# Mutations in a nanobody against a HotDog ACOT-type protein

The target is a HotDog ACOT-type domain-containing protein from unclassified Sulfuricurvum.

Target sequence: MEKILALRGRVYPTDLNHMGGVFGGWIMSKMDKAASITVEGLVIGQAATVFVTDLHFKEPVKNGDIFTIYTTIDSIGRTSIRIHVDFNVRRRETNCECSVVDAIFTFVTVDEAHNKIAVLDVLRHDVEEDIREMARLGASTPRYAKK

Starting nanobody, numbered sequentially along the chain: QVQLQESGGGLVMTGGSLRLSCAVSGRSFSVLPYAWFRQAPGKEREFVSGMDRYGRSTYSADSVKDRFTISRDKTKNTVYLQMNSLKPEDTAVYYCAAKLSLTLRTIPDPSEYNYWGQGTQVTVSS

Structure prediction before any mutation:
Amino acid sequence: MEKILALRGRVYPTDLNHMGGVFGGWIMSKMDKAASITVEGLVIGQAATVFVTDLHFKEPVKNGDIFTIYTTIDSIGRTSIRIHVDFNVRRRETNCECSVVDAIFTFVTVDEAHNKIAVLDVLRHDVEEDIREMARLGASTPRYAKK
Amino acid sequence: QVQLQESGGGLVMTGGSLRLSCAVSGRSFSVLPYAWFRQAPGKEREFVSGMDRYGRSTYSADSVKDRFTISRDKTKNTVYLQMNSLKPEDTAVYYCAAKLSLTLRTIPDPSEYNYWGQGTQVTVSS
């Protein structure tokens, strides 16, 4: 799966706690923004975040870190798109990029009345054929796998 | 809809080699990650070897690492498992599987996989 650089910035936390840590809510907000940008590249119209799963805080995010958030498409269901989000930081001391948080963000595609609509009905016409085939499979496949 | 059919199982002597095939029907061969699982009598189904949707990155369970190799042939829509240096503990029913999720985890769980073949028996004798 080809990953996408969806968001990059520096940690300038107005939200640091008194011990100098970055609030998890801030991290989650950046990850959601990164995933939503990726979904906007796939579909026309609106999509809403409905789940965050498989969340793993591996390392702390620190004041002054340069962060880079990569996204990949995990899977596409009938009305949903799942995005794997990988929050990376570059540490000043080591100049190494490392993954510090990752999770799966699930979006549903919705109309103006906030009713779920099929992903196939709103995919952009210029998405790669492999992405469109993922959507076709997701629309026709039961959720549960055989043991 | 994706359908998987395994073949190539059978009886083989310890130290021998065997190549399993998984024929994939349907138009989605090139978009899904494939894997092999196995299940010995009285045991849980376990991961053997898997690949990304491009067949470029492969990974195997520690117990079969360096002995088993997963591969594929796009022209035949077929996934293979080459098994070398076989041992009696490799005796199992081997299953070909494919999943809709493209995220690869270090230890894949069978519940992640959406499509399964019926399995092919491999028996390794002394």

Every structure here is computed, and every effect rests on a model's assessment of the interface rather than on measurement.

## Design 1: Leu102Gln

Leu102, in the binder's CDR3, lies against target Met1 and Met134 and shares a backbone hydrogen bond with target Asp74. With Leu102Gln, the complex is predicted to be far tighter than with the starting nanobody.

Glutamine keeps the backbone pairing and the Met134 contact, while adding packing and another hydrogen bond at Asp74. Its amide probably suits this partly polar site better than a hydrocarbon. This design becomes the reference, the best so far, on which new mutations are made.

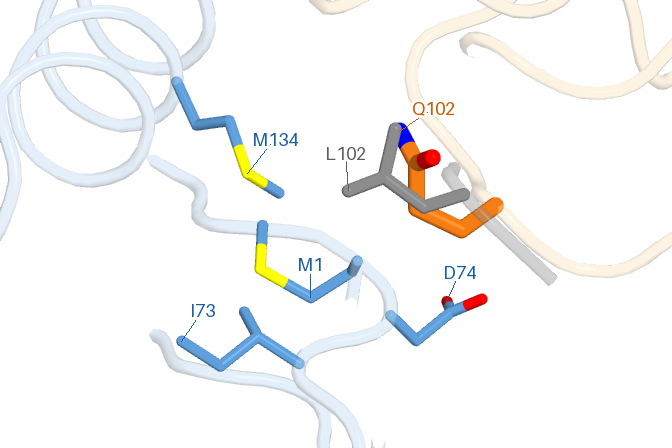
Leu102Gln near target Met1, Asp74 and Met134, with the old side chain gray, the new one orange and target residues blue. Only one of the repeated predictions is pictured each time, with dashes for its possible hydrogen bonds; the text goes by what most predictions agree on, which may be fewer bonds.

## Design 2: Arg53Tyr

Arg53 in CDR2 forms a salt bridge with target Asp130. Predicted affinity after Arg53Tyr is reduced. Tyrosine only grazes target Met1, and losing the charge pair is the likely cost.

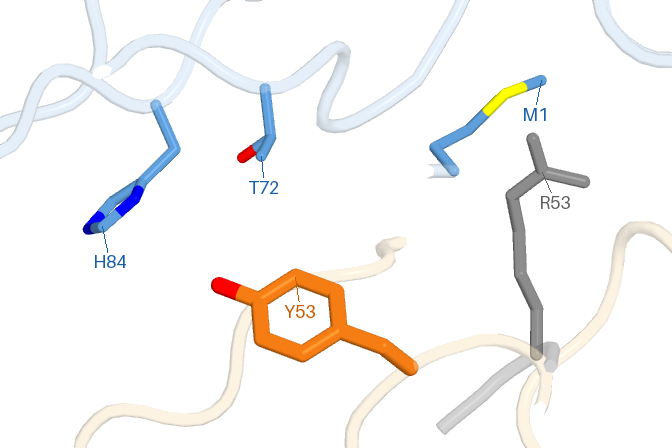
Arg53Tyr, with the old binder laid onto the new pose, near target Met1, Thr72 and His84.

## Design 3: Thr103Asn

Thr103 in CDR3 hydrogen-bonds to target Asp74 through both backbone and side chain. The model places Thr103Asn below the reference. Asparagine retains only the backbone bond, suggesting that threonine's hydroxyl is better positioned. A new contact between binder Asn114 and target Thr141 does not compensate.

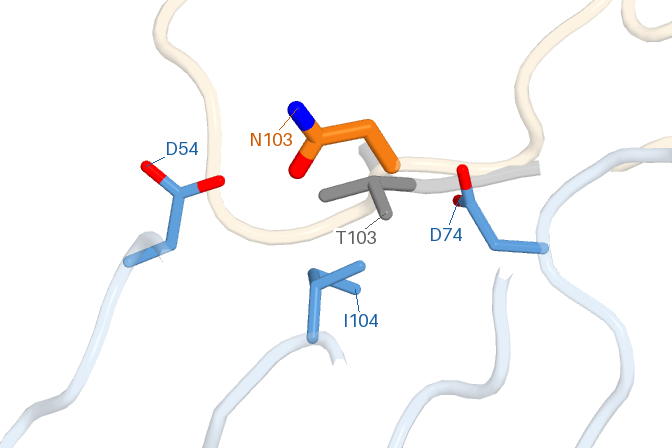
Thr103Asn near target Asp54, Asp74 and Ile104.

## Design 4: Val31Met

Val31 in CDR1 nestles against target Asp130, Glu133 and Met134. The complex bearing Val31Met is predicted to be far looser than the reference. Methionine loses the Glu133 contact, and binder Ser28 loses its hydrogen bond to that residue. The longer side chain may fit poorly so close to the helix.

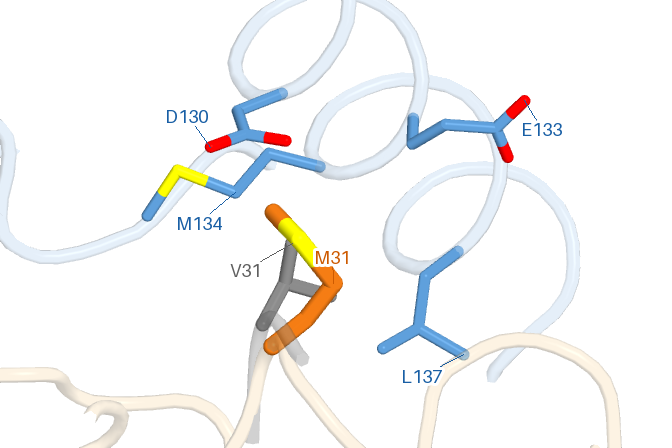
Val31Met beside target Asp130, Glu133, Met134 and Leu137.

## Design 5: Leu32His

Leu32 in CDR1 rests on target Leu137. Modelled affinity falls after Leu32His. Histidine hardly reaches Leu137, so a polar ring seems a poor substitute in this hydrophobic contact. Binder Leu100 also leaves target Thr141, while binder Ser28 trades its hydrogen bond for packing.

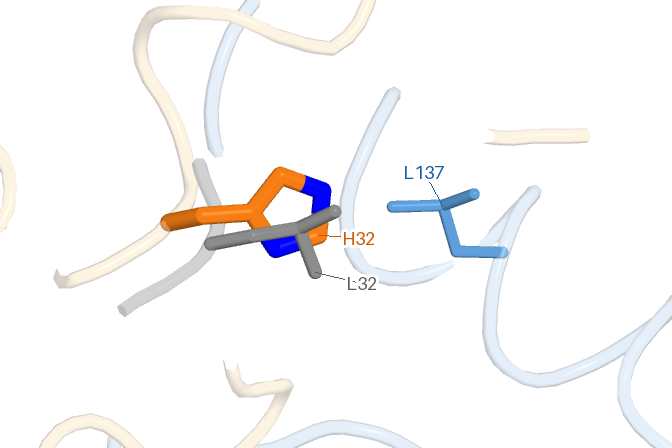
Leu32His beside target Leu137.

## Design 6: Ser111Asp

Ser111 in CDR3 has no lasting contact with the target. The prediction puts Ser111Asp about level with the reference. Aspartate finds no partner either, and is not kept.

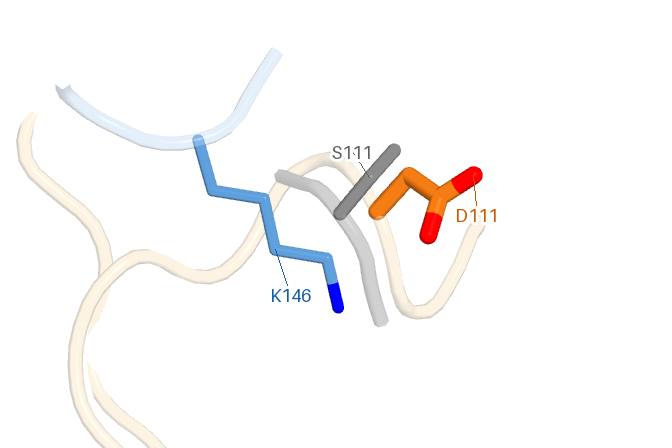
Ser111Asp with target Lys146.

## Design 7: Arg53Tyr and Thr103Asn

Binder Arg53 and Thr103 engage target Asp130 and Asp74, respectively. With both mutated, the complex is expected to be far looser than the reference. The model cannot place this binder reliably. Each mutation is unfavorable alone, and together they probably weaken two separate anchors.

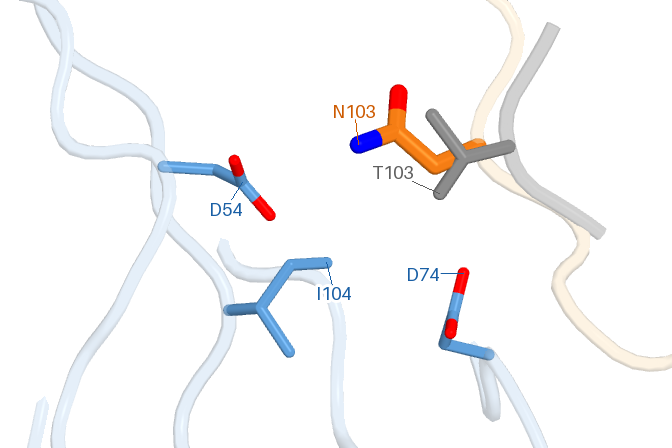
Thr103Asn, one of the paired mutations, near target Asp54, Asp74 and Ile104.

## Design 8: Tyr113Ser

Tyr113 in CDR3 does not consistently touch the target. Computed affinity after Tyr113Ser is essentially unchanged. Serine is equally unengaged, suggesting that the ring adds little to recognition. The reference keeps tyrosine.

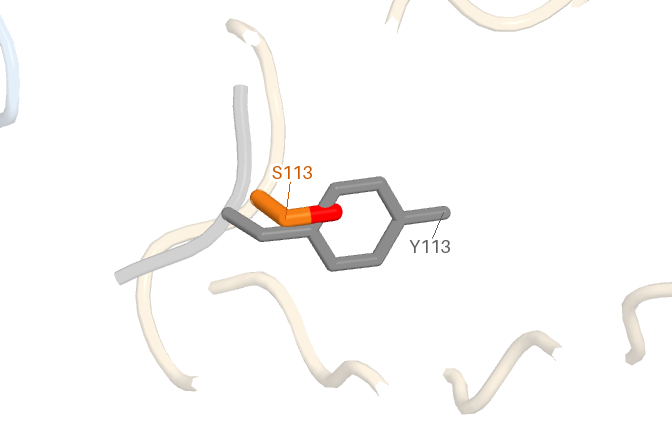
Tyr113Ser, with no target residue close enough to draw.

## Design 9: Ser28Arg

Ser28 in CDR1 hydrogen-bonds to target Glu133. The model ranks Ser28Arg far below the reference. No dependable binding geometry emerges, so any explanation is tentative: arginine may be too bulky here, or be repelled by target Arg136.

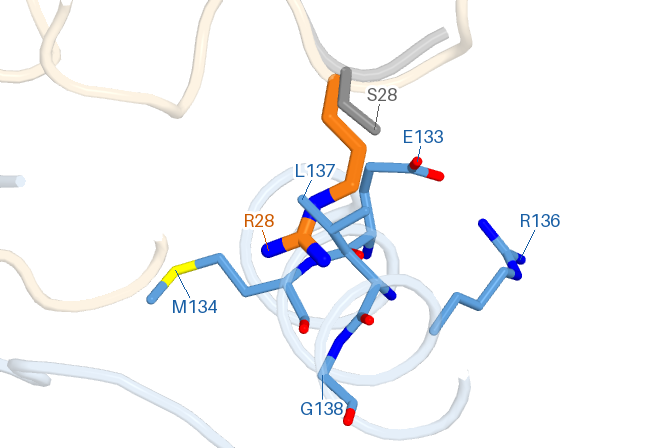
Ser28Arg laid onto the earlier design's pose, near target Glu133, Arg136 and Leu137.

## Design 10: Asp109Asn and Pro110Ala

Neither Asp109 nor Pro110, both in CDR3, holds a stable target contact. The complex bearing both mutations is predicted to be about as tight as the reference. The replacements also stay out of the interface, and neither is retained.

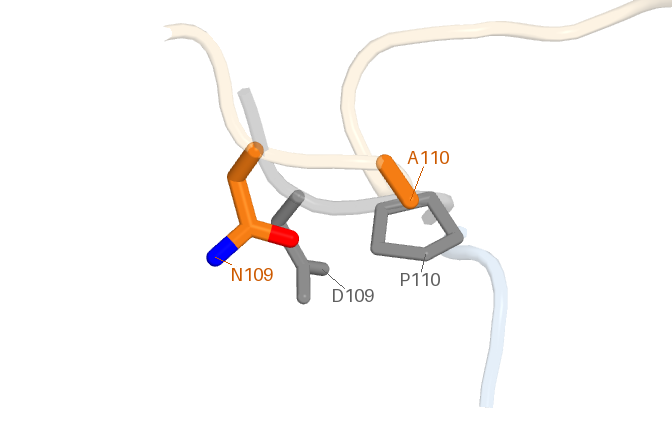
Asp109Asn and Pro110Ala, with no target residue within drawing range.

## Design 11: Arg53Tyr and Asn114Tyr

Binder Arg53 pairs with target Asp130, whereas Asn114 in CDR3 has no regular partner. Predicted affinity after the two mutations is reduced.

Tyr53 lies against target Met1 and Asp130, Tyr114 brushes target Tyr144, and binder Ser28 gains contact with target Leu137. This packing apparently cannot replace the salt bridge, although Asn114Tyr is not assessed alone.

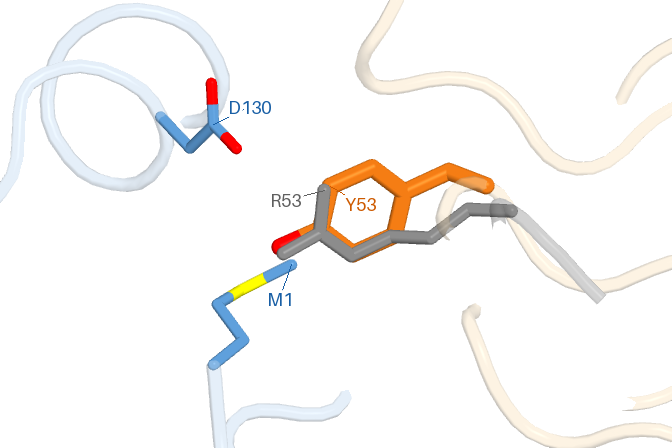
Arg53Tyr beside target Met1 and Asp130.

## Design 12: Tyr115Ser

Tyr115 in CDR3 hydrogen-bonds to target Thr141. The calculation places Tyr115Ser far below the reference. The binder's placement becomes uncertain. Serine also carries a hydroxyl, but probably cannot span the distance that the ring does.

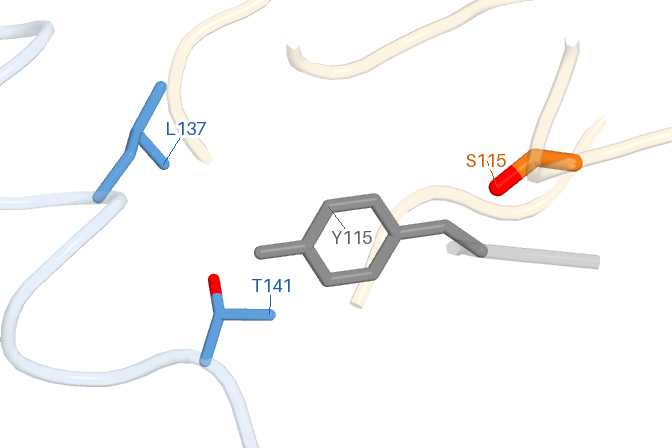
Tyr115Ser near target Leu137 and Thr141.

## Design 13: Tyr54Lys and Thr103Asn

Tyr54 in CDR2 leans on target Met1 and hydrogen-bonds to its backbone, while binder Thr103 bonds to target Asp74. With both mutations, the complex is predicted to be tighter than the reference.

Lys54 forms a salt bridge with target Asp130, and Asn103 keeps only the backbone bond to Asp74. Binder Arg105 gains packing and a hydrogen bond with target His84, while binder Gln102 gives up its extra bond to Asp74.

Thr103Asn alone is unfavorable, so the gain likely comes from lysine's charge meeting an acidic surface, at least when Asn103 is present. Both mutations enter the reference.

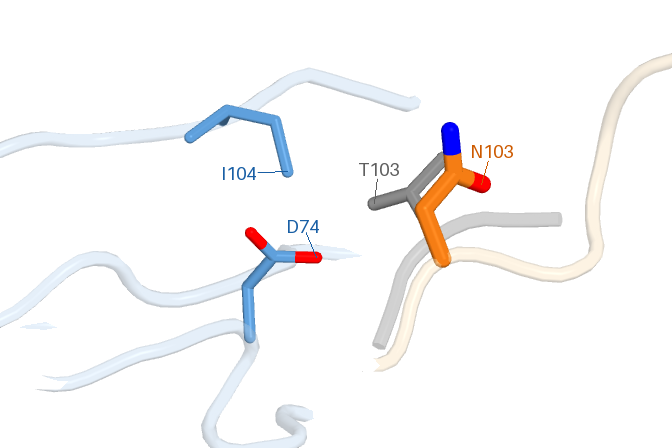
Thr103Asn, one of the paired mutations, near target Asp74 and Ile104.

## Design 14: Arg53Tyr

Binder Arg53 now touches target Met1 and Asp130, still forming a salt bridge with the latter. Expected affinity after Arg53Tyr is greatly reduced.

Tyrosine preserves the packing but not the charge pair. Binder Gln102 regains its extra hydrogen bond and binder Ser28 loses its own. Neighboring Lys54 apparently cannot stand in for the arginine.

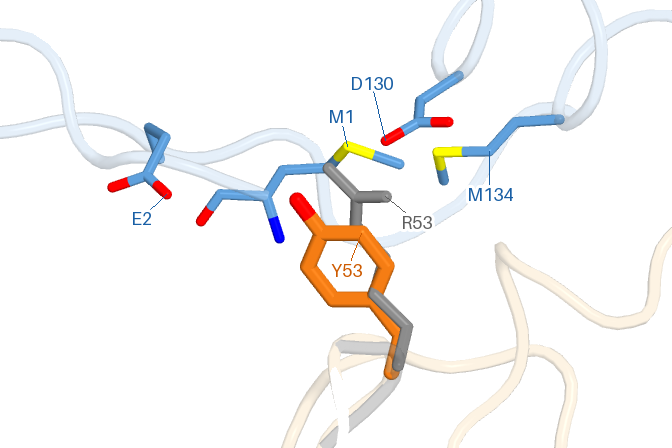
Arg53Tyr among target Met1, Glu2, Asp130 and Met134.

## Design 15: Ser28Ala

Binder Ser28 hydrogen-bonds to target Glu133 and touches target Leu137. The model rates Ser28Ala about level with the reference. Alanine only skims both residues, so the bond appears dispensable, and the penalty for Ser28Arg more likely reflects size or charge. Serine stays.

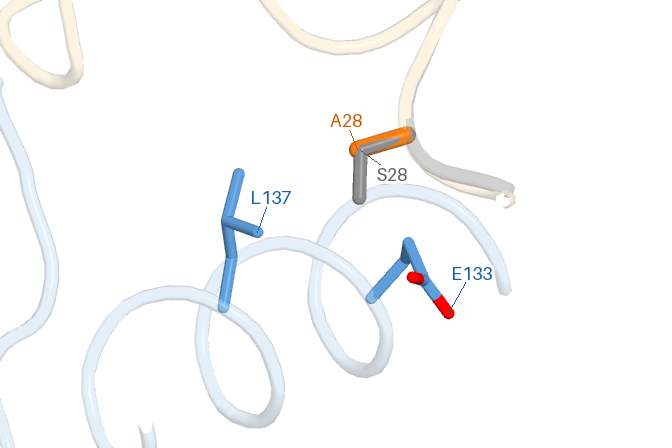
Ser28Ala beside target Glu133 and Leu137.

## Design 16: Tyr34Lys

Tyr34 in CDR1 makes no persistent target contact. The complex bearing Tyr34Lys is predicted to be tighter than the reference.

Lysine makes none either, so direct contacts do not explain the gain. Elsewhere, binder Ser30 gains a hydrogen bond to target Asp130, and binder Arg105 moves its salt bridge from target Asp102 to Asp74. Binder Ser28 loses its bond to target Glu133, and binder Arg53 leaves target Met1. A shift in the loops or longer-range attraction to the acidic site may contribute. Tyr34Lys joins the reference.

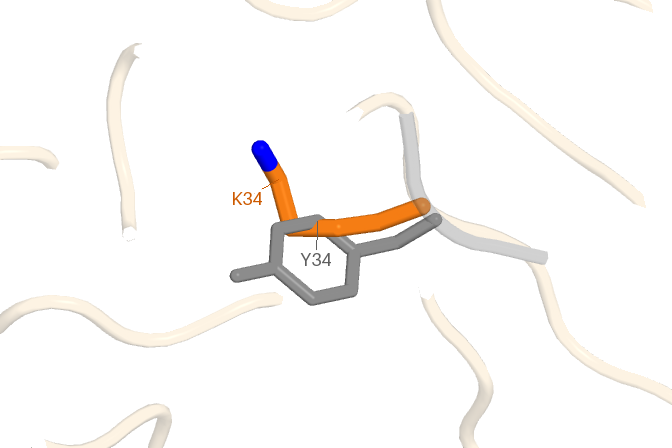
Tyr34Lys, with no target residue near enough to show.

## Design 17: Ser28Ala

Binder Ser28 now only grazes target Leu137. Predicted affinity after Ser28Ala is about unchanged. Alanine makes the same faint contact, and binder Arg53 loses its packing against target Met134 at no evident cost. Either small residue seems acceptable, and serine is kept.

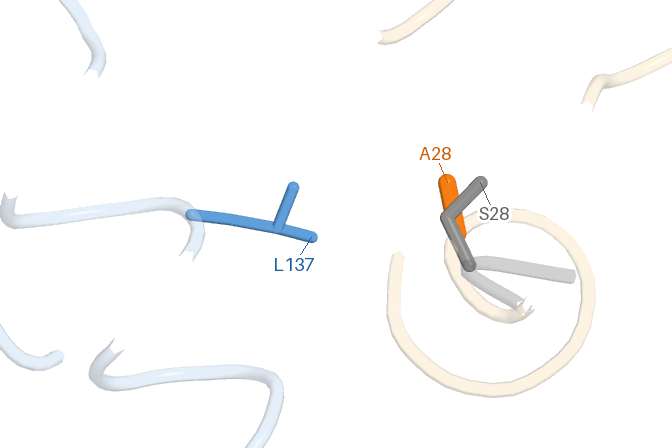
Ser28Ala beside target Leu137.

## The resulting nanobody: Tyr34Lys, Tyr54Lys, Leu102Gln and Thr103Asn

Design 16 is the best overall. Its interface is confidently modelled, and it is predicted to bind far better than the starting nanobody.

Final sequence: QVQLQESGGGLVMTGGSLRLSCAVSGRSFSVLPKAWFRQAPGKEREFVSGMDRKGRSTYSADSVKDRFTISRDKTKNTVYLQMNSLKPEDTAVYYCAAKLSQNLRTIPDPSEYNYWGQGTQVTVSS

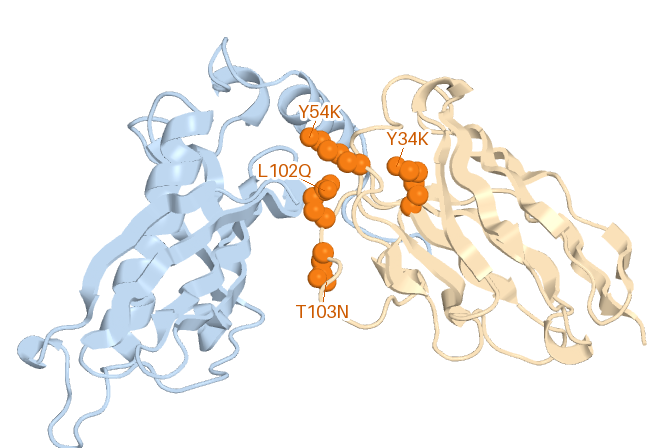
The whole final complex, with the target pale blue, the binder pale orange and side chains that differ from the start as orange spheres.

## What this target wants from a binder

The predictions favor positive and polar side chains facing the target's acidic residues. Binder Arg53 pairs with target Glu2 and Asp130, and binder Ser30 and Arg27 engage target Asp130 and Glu133, respectively. Lysine is favored at binder positions 54 and 34, although neither holds a steady contact in the final complex. Target Asp74 gathers the binder's Ser101, Gln102, Asn103 and Arg105, with glutamine strongly preferred to leucine at 102. Asn103 is carried along without evidence of a benefit of its own.

Along the target's surface from Asp130 to Thr141, the predictions favor close fit: compact Val31, hydrophobic Leu32 and Leu100, and the long reach of Tyr115 in the binder. They argue against tyrosine at binder position 53, methionine at 31, histidine at 32, serine at 115 and arginine at 28, where a small residue suffices. The mutations tried at 109, 110, 111 and 113 make little predicted difference.